# Side-chain replacements in a minibinder for glutathione S-transferase

The target is a glutathione S-transferase from Pentapetalae.

Target sequence: MANELYDAQRKVWATKGEEQEAGKKDFIEILKTLESELGDKPYFSGDDFGYVDIALIGFYTWFPAYEKFANFSIESEVPKLIAWVKKCLQRESVAKSLPDPEKVTEFVSELRKKFVPE

Starting binder sequence: SDGEFLALVADQNGAMAMVRAKKNGEDVEKTYRRAKKKLEFIRKKYGVEDALDFIELLKEMLDLINAQ

Predicted complex (target, then binder):
Amino acid sequence: MANELYDAQRKVWATKGEEQEAGKKDFIEILKTLESELGDKPYFSGDDFGYVDIALIGFYTWFPAYEKFANFSIESEVPKLIAWVKKCLQRESVAKSLPDPEKVTEFVSELRKKFVPE
Amino acid sequence: SDGEFLALVADQNGAMAMVRAKKNGEDVEKTYRRAKKKLEFIRKKYGVEDALDFIELLKEMLDLINAQ
């Protein structure tokens, strides 16, 4: 799961063309698997916010970059997962600890130029 | 910059390492201390802002693991 997520997301932002499309499909499938594991629970840890939720929440800061470079909507694919993200962000300890996704997108945009010139 | 990227990656790797340690029955507190040290090192080395908020989040993670 973790290695697959890392490999898929890298293809989404650091490649283009057929390689990027393959990474996008893999990435969406992995997110749908996570959404299925969440199920009807408010948090991955169950009824209460737990350590698994902390481990996963940081990935959301990359989502706008992925959407920008691979031209898709993550919320359209995994709406329950996005609802979970929004719920976790209402927690001050989470919100203050994570970078602004817009700043992450700016950073990833500059980094992408090294892998996908012009 | 490179430092901001390394800090972001290190933050995620630290949190995932703690989950892995819990699932594998390994010493989670030792894993937390190792992650904290790495995050502090990277931030110091590259002058990255927001240095300690994520470490506090990892501490909350440790406390939640220990409460289970």
């Amino acid at each position: 799961m973790a290695n697959e997520l890392y490999d898929a997301q890298r293809k989404v932002w650091a490649t283009k063309g057929e390689e990027q499309e393959a990474g996008k499909k893999d990435f969406i499938e992995i997110l749908k698997t996570l959404e299925s594991e969440l199920g009807d629970k408010p948090y991955f840890s169950g009824d209460d916010f737990g350590y698994v939720d902390i481990a996963l929440i940081g990935f959301y800061t990359w989502f706008p970059a992925y959407e920008k470079f691979a031209n898709f909507s993550i919320e359209s694919e995994v709406p329950k997962l996005i609802a979970w993200v929004k719920k976790c962000l209402q927690r001050e300890s989470v919100a203050k600890s994570l970078p602004d996704p817009e700043k992450v997108t700016e950073f990833v945009s500059e980094l992408r130029k090294k892998f996908v010139p012009e | 910059s490179d430092g901001e990227f390394l800090a972001l990656v290190a933050d995620q790797n630290g949190a995932m390492a703690m989950v892995r340690a819990k699932k594998n029955g390994e010493d989670v507190e030792k894993t937390y201390r190792r992650a904290k040290k790495k995050l502090e090192f990277i931030r110091k080395k590259y002058g990255v802002e927001d240095a300690l908020d994520f470490i506090e989040l990892l501490k909350e993670m440790l406390d939640l693991i220990n409460a289970q």

All structures and all changes in binding described here are computed, and none has been checked by experiment.

## I65Y

With I65Y, the binder scores far below the starting design, which is the first baseline. The binder's Ile65, near the end of helix 3, lies against target Tyr51. The model cannot place the tyrosine variant with confidence, so its contacts are unknown, but a large ring may not fit where the branched aliphatic side chain does.

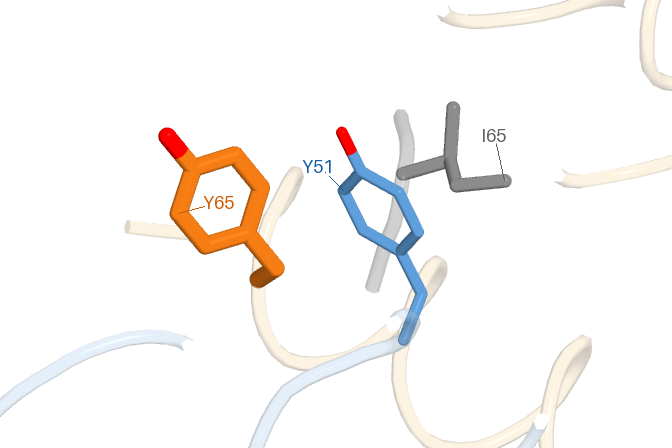
I65Y laid onto the baseline's pose beside target Tyr51, with the old side chain in gray, the new one in orange and the target in blue. Dashes in these pictures mark polar contacts in a single prediction; the discussion ignores those that don't recur across predictions.

## D53N

Predicted binding is essentially unchanged by D53N. The binder's Asp53, in helix 3, rests on target Lys96 and Ser97 and makes a backbone hydrogen bond to Ser97. Asparagine keeps all of this and adds a hydrogen bond to the Lys96 backbone, while binder Met61 loses contact with target Ala55. The negative charge appears dispensable, but removing it brings no gain, and Asp53 stays.

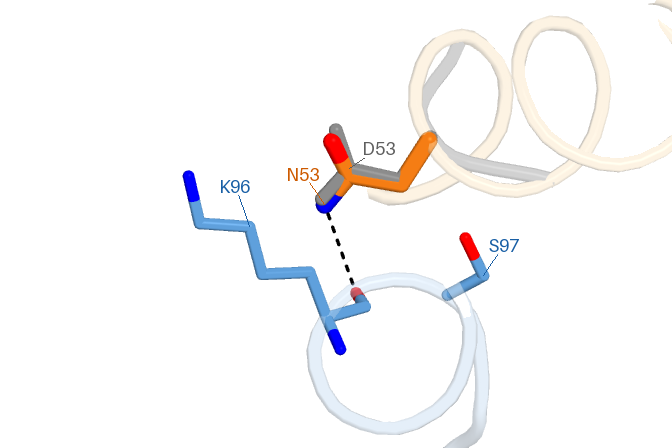
D53N beside target Lys96 and Ser97.

## D2Q

D2Q is predicted to impair binding. At the start of helix 1, the binder's Asp2 forms a salt bridge with target Lys114. A neutral glutamine cannot supply that charge pairing, which may explain the drop, although this candidate has no reliable pose to inspect. The starting design remains the baseline.

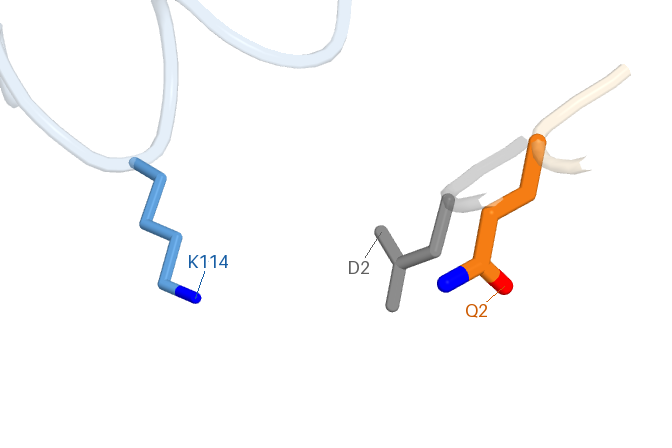
D2Q with target Lys114.

## M16G

By the model, M16G makes the binder far less likely to bind. Its Met16, in helix 1, contacts target Ala55, and the glycine variant has no dependable bound structure. Glycine removes the hydrophobic side chain and also tends to destabilize helices, so either effect could contribute. Met16 is kept.

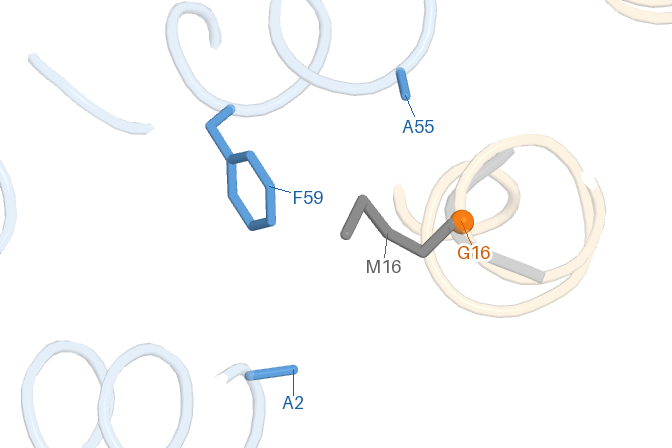
M16G with target Ala2, Ala55 and Phe59.

## D2P, Q12M and D50R

The candidate combining D2P, Q12M and D50R scores far above the baseline. In binder helix 1, Pro2 trades the salt bridge to target Lys114 for packing against Phe107. Binder Gln12 touches only target Gly58, whereas Met12 also reaches Phe59 and Trp62 and makes a backbone hydrogen bond to Tyr6. In helix 3, Asp50 has no lasting contact, but Arg50 hydrogen bonds to the backbone of target Lys96 and Ser97 and lies against Pro99. Binder Leu57 loses its contact with Ser97.

A flexible, nonpolar methionine plausibly suits the aromatic surface around Gly58 better than an amide does, and proline is usually tolerated in the first turn of a helix. This comparison cannot divide the credit among the three replacements. All three enter the new baseline.

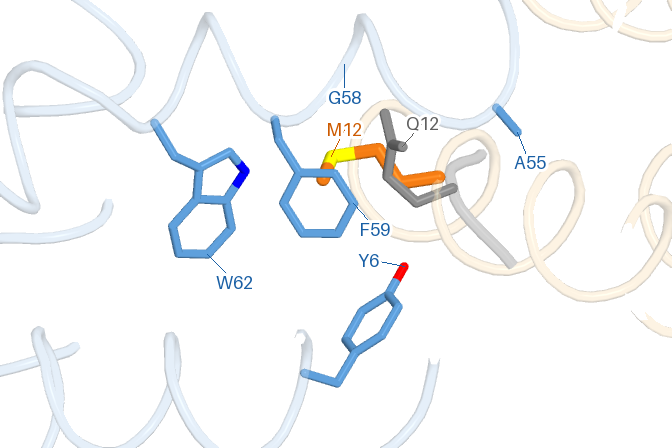
Q12M among target Tyr6, Ala55, Gly58, Phe59 and Trp62.

## P2W, L8F and R50F

Predicted binding is greatly reduced when P2W, L8F and R50F are made together. In the baseline, binder Pro2 meets target Phe107, binder Leu8 in helix 1 sits against Pro99 and Val104, and binder Arg50 bonds to the backbone of Lys96 and Ser97. The variant cannot be positioned reliably. Three new aromatic side chains may crowd the interface, and phenylalanine cannot donate arginine's hydrogen bonds, but no single cause can be assigned. None is carried forward.

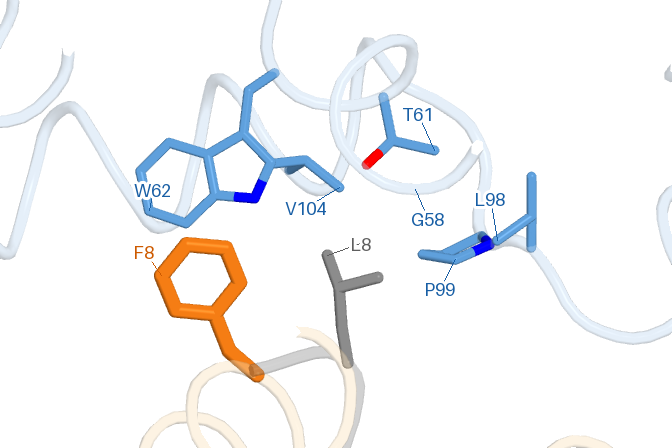
L8F laid onto the baseline's pose, near target Trp62, Pro99 and Val104.

## M16I

M16I is far inferior by the score. In this baseline, binder Met16 spans target Ala2, Tyr6, Ala55 and Phe59. Isoleucine retains the first three and loses Phe59. It is hydrophobic too, but shorter and branched close to the backbone. Together with the glycine result, this suggests that the site needs the reach and flexibility of methionine, which stays.

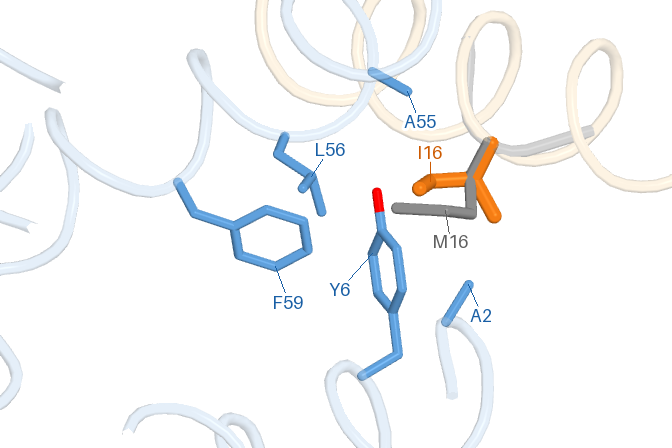
M16I with target Ala2, Tyr6, Ala55, Leu56 and Phe59.

## D11F

D11F is predicted to improve binding greatly. The binder's Asp11, in helix 1, makes no consistent contact, while Phe11 rests against target Ile54. The likely benefit is that a ring covers nonpolar target surface that the carboxylate leaves unused, perhaps also sparing the cost of holding a charge next to it. Phe11 joins the baseline.

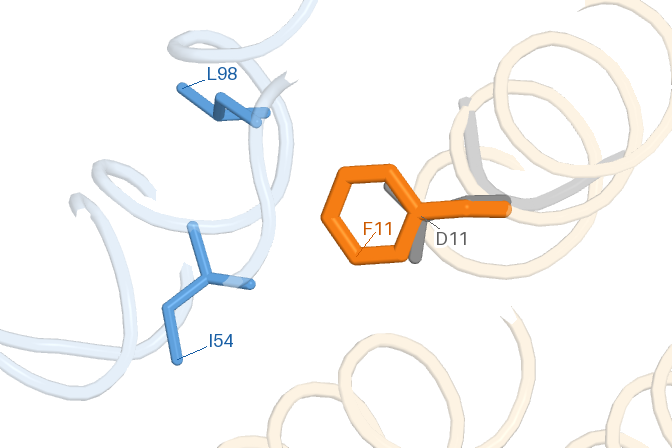
D11F beside target Ile54 and Leu98.

## L8F

On its own, L8F scores below the baseline. Binder Phe8 keeps the leucine's contacts with target Pro99 and Val104 and adds Gly58, Thr61 and Trp62. Over in helix 3, however, binder Arg50 stops packing against target Ser97 and Pro99, and binder Asp53 loses its backbone hydrogen bond to Ser97. The larger ring seems to gain its local contacts by disturbing the fit of the other helix. Leu8 is retained.

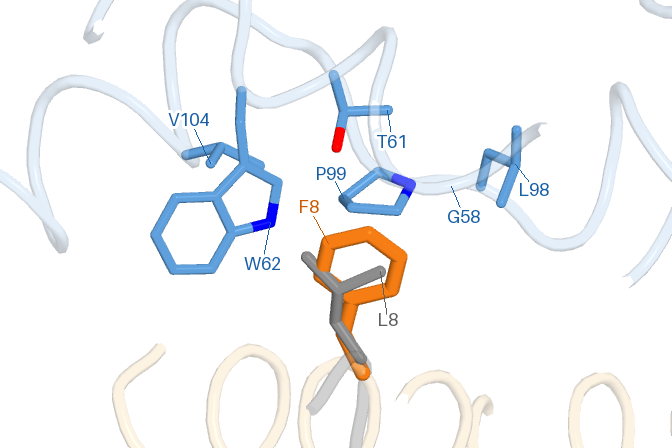
L8F among target Gly58, Thr61, Trp62, Leu98, Pro99 and Val104.

## L57E

The L57E candidate is much less likely to bind, by the model. Binder Leu57, in helix 3, nestles against target Ile54, Ser93 and Val94, whereas glutamate only grazes these residues and Ser97. The binder also loses the contact from Lys22 to target Tyr51, the backbone hydrogen bond from Asp53 to Ser97, and the salt bridge from Glu56 to Lys96. A charge on this largely nonpolar patch probably loosens the surrounding interface, and the baseline keeps Leu57.

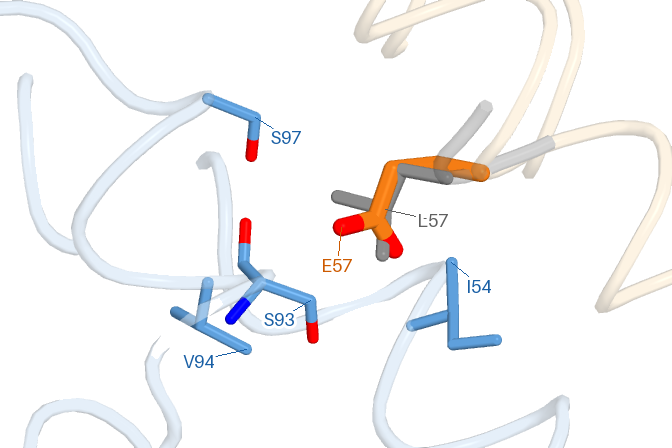
L57E with target Ile54, Ser93, Val94 and Ser97.

## L8I, M12Q and M16I

Together, L8I, M12Q and M16I sharply reduce predicted binding. Binder Ile8 keeps target Pro99 but touches Trp62 in place of Val104. Gln12, the starting residue, keeps target Gly58 and hydrogen bonds to Trp62, yet gives up methionine's packing against Phe59 and Trp62. Ile16 holds target Phe59 and loses Ala2 and Tyr6, while binder Phe5 loses Val108.

Isoleucine at position 16 again covers only part of what methionine covers, though a different part this time. Since M16I is already very costly alone, the shares of the other two replacements are unclear. The baseline is unchanged.

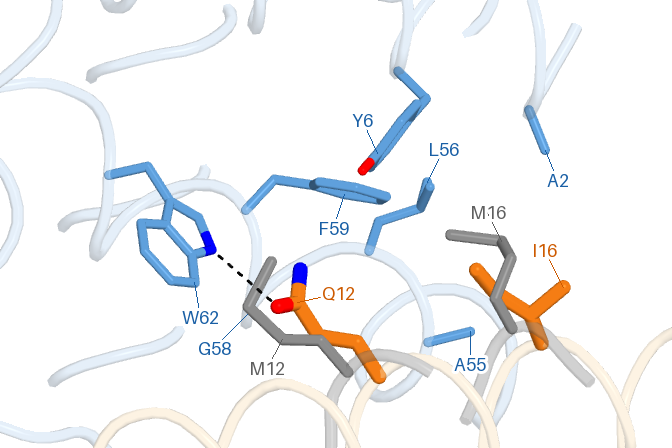
M12Q and M16I with target Ala2, Tyr6, Gly58, Phe59 and Trp62.

## L8A

L8A scores far below the baseline. Binder Ala8 no longer reaches target Pro99 or Val104, and other helix 1 contacts go too: Phe5 with target Val108, Met12 with Trp62, and Met16 with Tyr6. With both alanine and phenylalanine scoring lower, position 8 appears to need a side chain of about leucine's size to seat the helix. Leu8 stays.

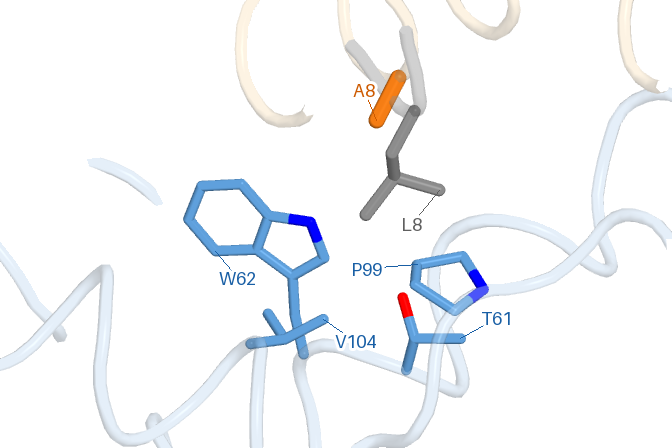
L8A with target Thr61, Trp62, Pro99 and Val104.

## Q68I

Q68I leaves predicted binding about the same. The binder's last residue, Gln68, lies beyond helix 3 and hydrogen bonds to target Tyr51, while isoleucine lies against that tyrosine instead. The two interactions may be of similar value, or a mobile chain end may contribute little either way. The baseline keeps Gln68.

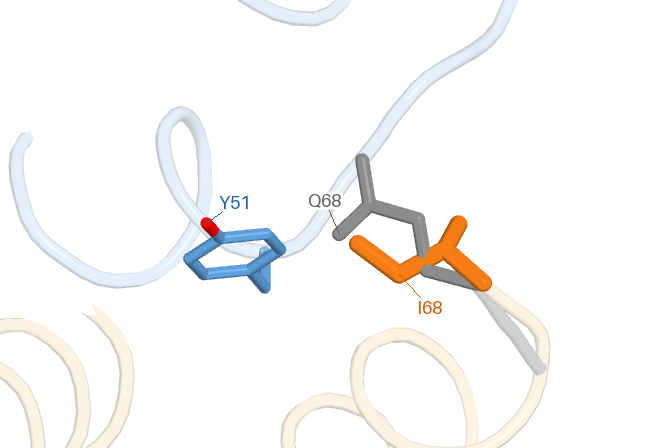
Q68I beside target Tyr51.

## R50E

The R50E candidate scores level with the baseline. Binder Arg50 here hydrogen bonds to the backbone of target Ser97 and Leu98 and touches Ser97 and Pro99, whereas glutamate has no persistent contact. The contacts do not explain why that loss costs so little. The result suggests that arginine is not the main source of the earlier gain from D2P, Q12M and D50R, although it remains in the baseline.

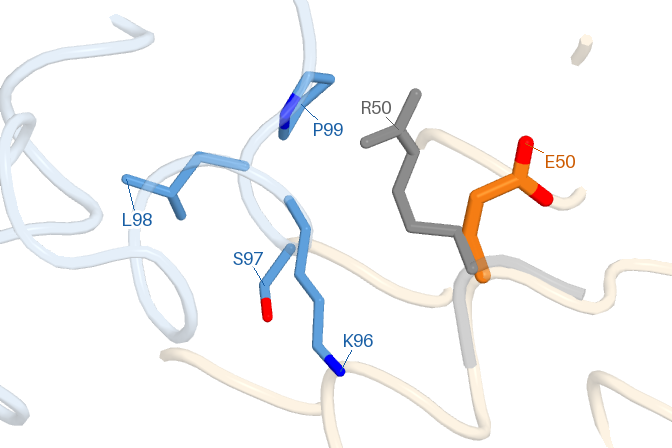
R50E with target Lys96, Ser97, Leu98 and Pro99.

## L8G, V9W and F11W

The combination of L8G, V9W and F11W is predicted to impair binding severely. Binder Gly8 loses target Pro99 and Val104. Trp9 lies against target Tyr6, where valine only brushes Trp62, and Trp11 meets target Ile57, Gly58 and Leu98 instead of Ile54. Binder Leu57 gains a contact with Ser97.

The binder's Phe5, Met12 and Met16 lose the same contacts as they do with L8A. This points to the missing leucine as a likely cause, though the effects of the tryptophans cannot be separated from it. None of the three is adopted.

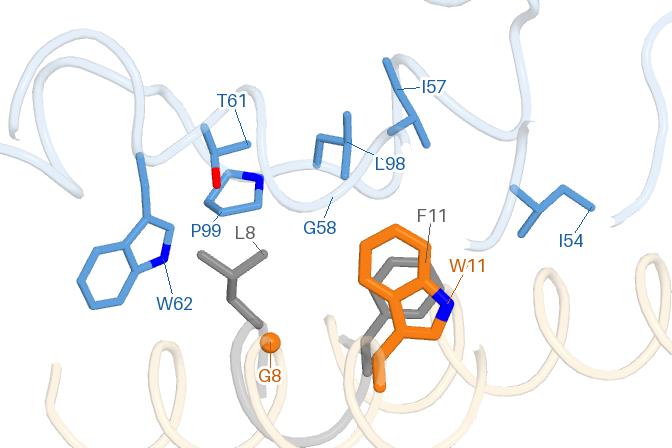
F11W and L8G near target Ile54, Ile57, Gly58, Leu98 and Pro99.

## F5W, K22A and E60D

With F5W, K22A and E60D, the binder is far inferior by the score. In the baseline, binder Phe5 in helix 1 fits among target Trp62, Phe107, Val108 and Leu111, and Lys22, further along that helix, leans on target Tyr51. In helix 3, Glu60 touches target Ile54, forms a salt bridge with Arg91 and hydrogen bonds to Ser93.

The model gives no trustworthy arrangement for this candidate. Tryptophan may overfill the Phe5 site, alanine lacks lysine's long chain, and aspartate may be too short for glutamate's polar partners. Any of these could contribute, and the baseline stands.

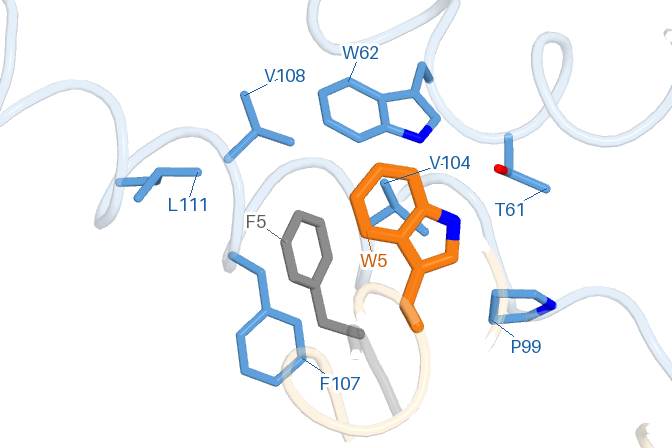
F5W laid onto the baseline's pose, among target Trp62, Phe107, Val108 and Leu111.

## M12H, M16L and E60I

Predicted binding falls steeply with M12H, M16L and E60I. Binder His12 still touches target Gly58 and Phe59, but hydrogen bonds to Trp62 instead of packing against it. Leu16 keeps target Phe59 and loses Ala2 and Tyr6. Ile60 keeps target Ile54 but cannot make the polar bonds to Arg91 and Ser93.

Elsewhere, binder Leu8, Leu57 and Met61 gain contacts, while Phe5 loses target Val108, Phe11 loses Ile54 and Arg50 stops packing against Ser97. The pattern fits a preference for both methionines and for Glu60, without isolating any of them. All three stay in the baseline.

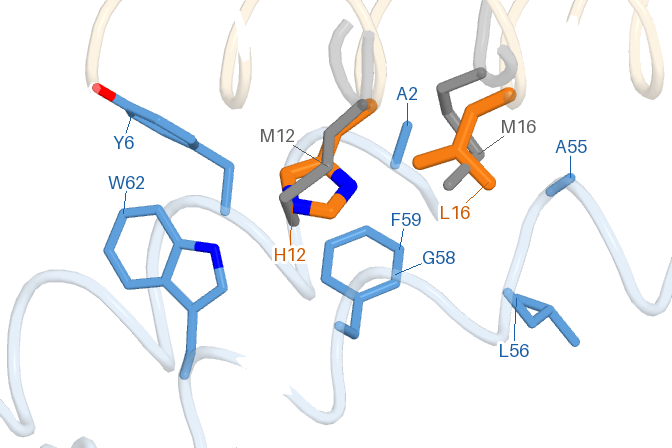
M16L and M12H with target Ala2, Tyr6, Gly58, Phe59 and Trp62.

## F54Q

By the model, F54Q makes the binder more likely to bind. Its Phe54, in helix 3, rests on target Ser97. Glutamine keeps that contact and adds a hydrogen bond to the Ser97 backbone. Binder Arg50 gains packing against target Leu98 and gives up its own hydrogen bond to Ser97, while binder Asp53 and Glu60 stop packing against Ser97 and Ile54, respectively. An amide probably suits this end of a target helix because it can pair with backbone groups that a phenyl ring only covers. Gln54 is carried forward.

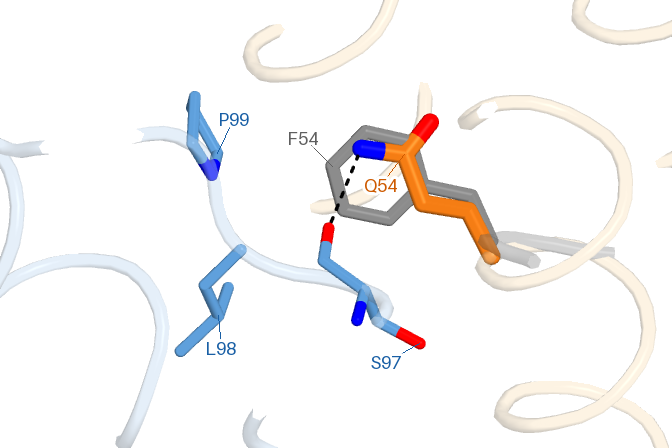
F54Q beside target Ser97, Leu98 and Pro99.

## D2P, D11F, Q12M, D50R and F54Q together

The highest-ranked design in the series carries D2P, D11F, Q12M, D50R and F54Q. It scores far above the starting design, and its interface is predicted with confidence.

Final binder sequence: SPGEFLALVAFMNGAMAMVRAKKNGEDVEKTYRRAKKKLEFIRKKYGVERALDQIELLKEMLDLINAQ

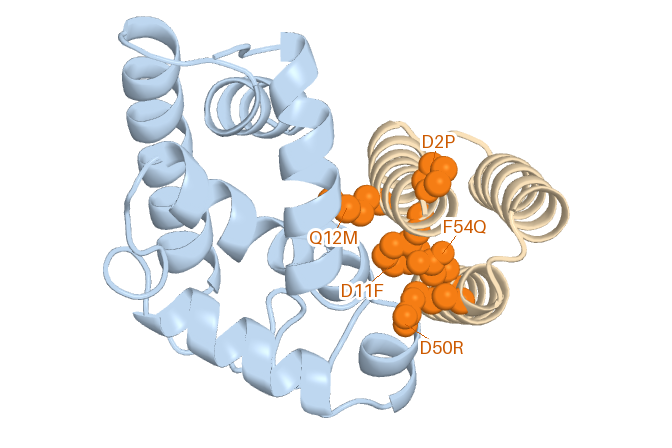
The final complex, with the target in pale blue, the binder in pale orange and the side chains that differ from the start as orange spheres.

## What the predictions favor against this target

The predictions favor a closely fitted hydrophobic face on binder helix 1. Phe5 sits among target Trp62, Phe107, Val108 and Leu111, and Leu8 meets Pro99 and Val104, where a medium-sized aliphatic side chain outscores both a smaller and a larger one. A phenyl ring at position 11, against target Ile54, gives the clearest gain from a single replacement. Long, flexible methionines at positions 12 and 16 cover the surface around target Phe59. Single replacements support Met16, whereas the evidence for Phe5 and Met12 comes only from combined ones.

On helix 3, the predictions favor a nonpolar Leu57 against target Ile54 and Val94, with polar side chains around it. Gln54 bonds to the backbone of target Ser97, and Glu56 and Glu60 pair with Lys96 and Arg91, although neither glutamate is tested alone. Aliphatic residues at positions 61, 64 and 65 cover target Tyr51. Positions 50, 53 and 68 tolerate the single replacements tried.

The changes to avoid, by the model, are shrinking or enlarging Leu8, shortening Met16, placing a negative charge at position 57 and putting tyrosine at position 65. Removing the salt bridge at position 2 with glutamine also scores lower, while the best design has a proline there against target Phe107. Extra contacts from a bulkier side chain do not ensure better predicted binding, especially when contacts elsewhere on the interface are lost.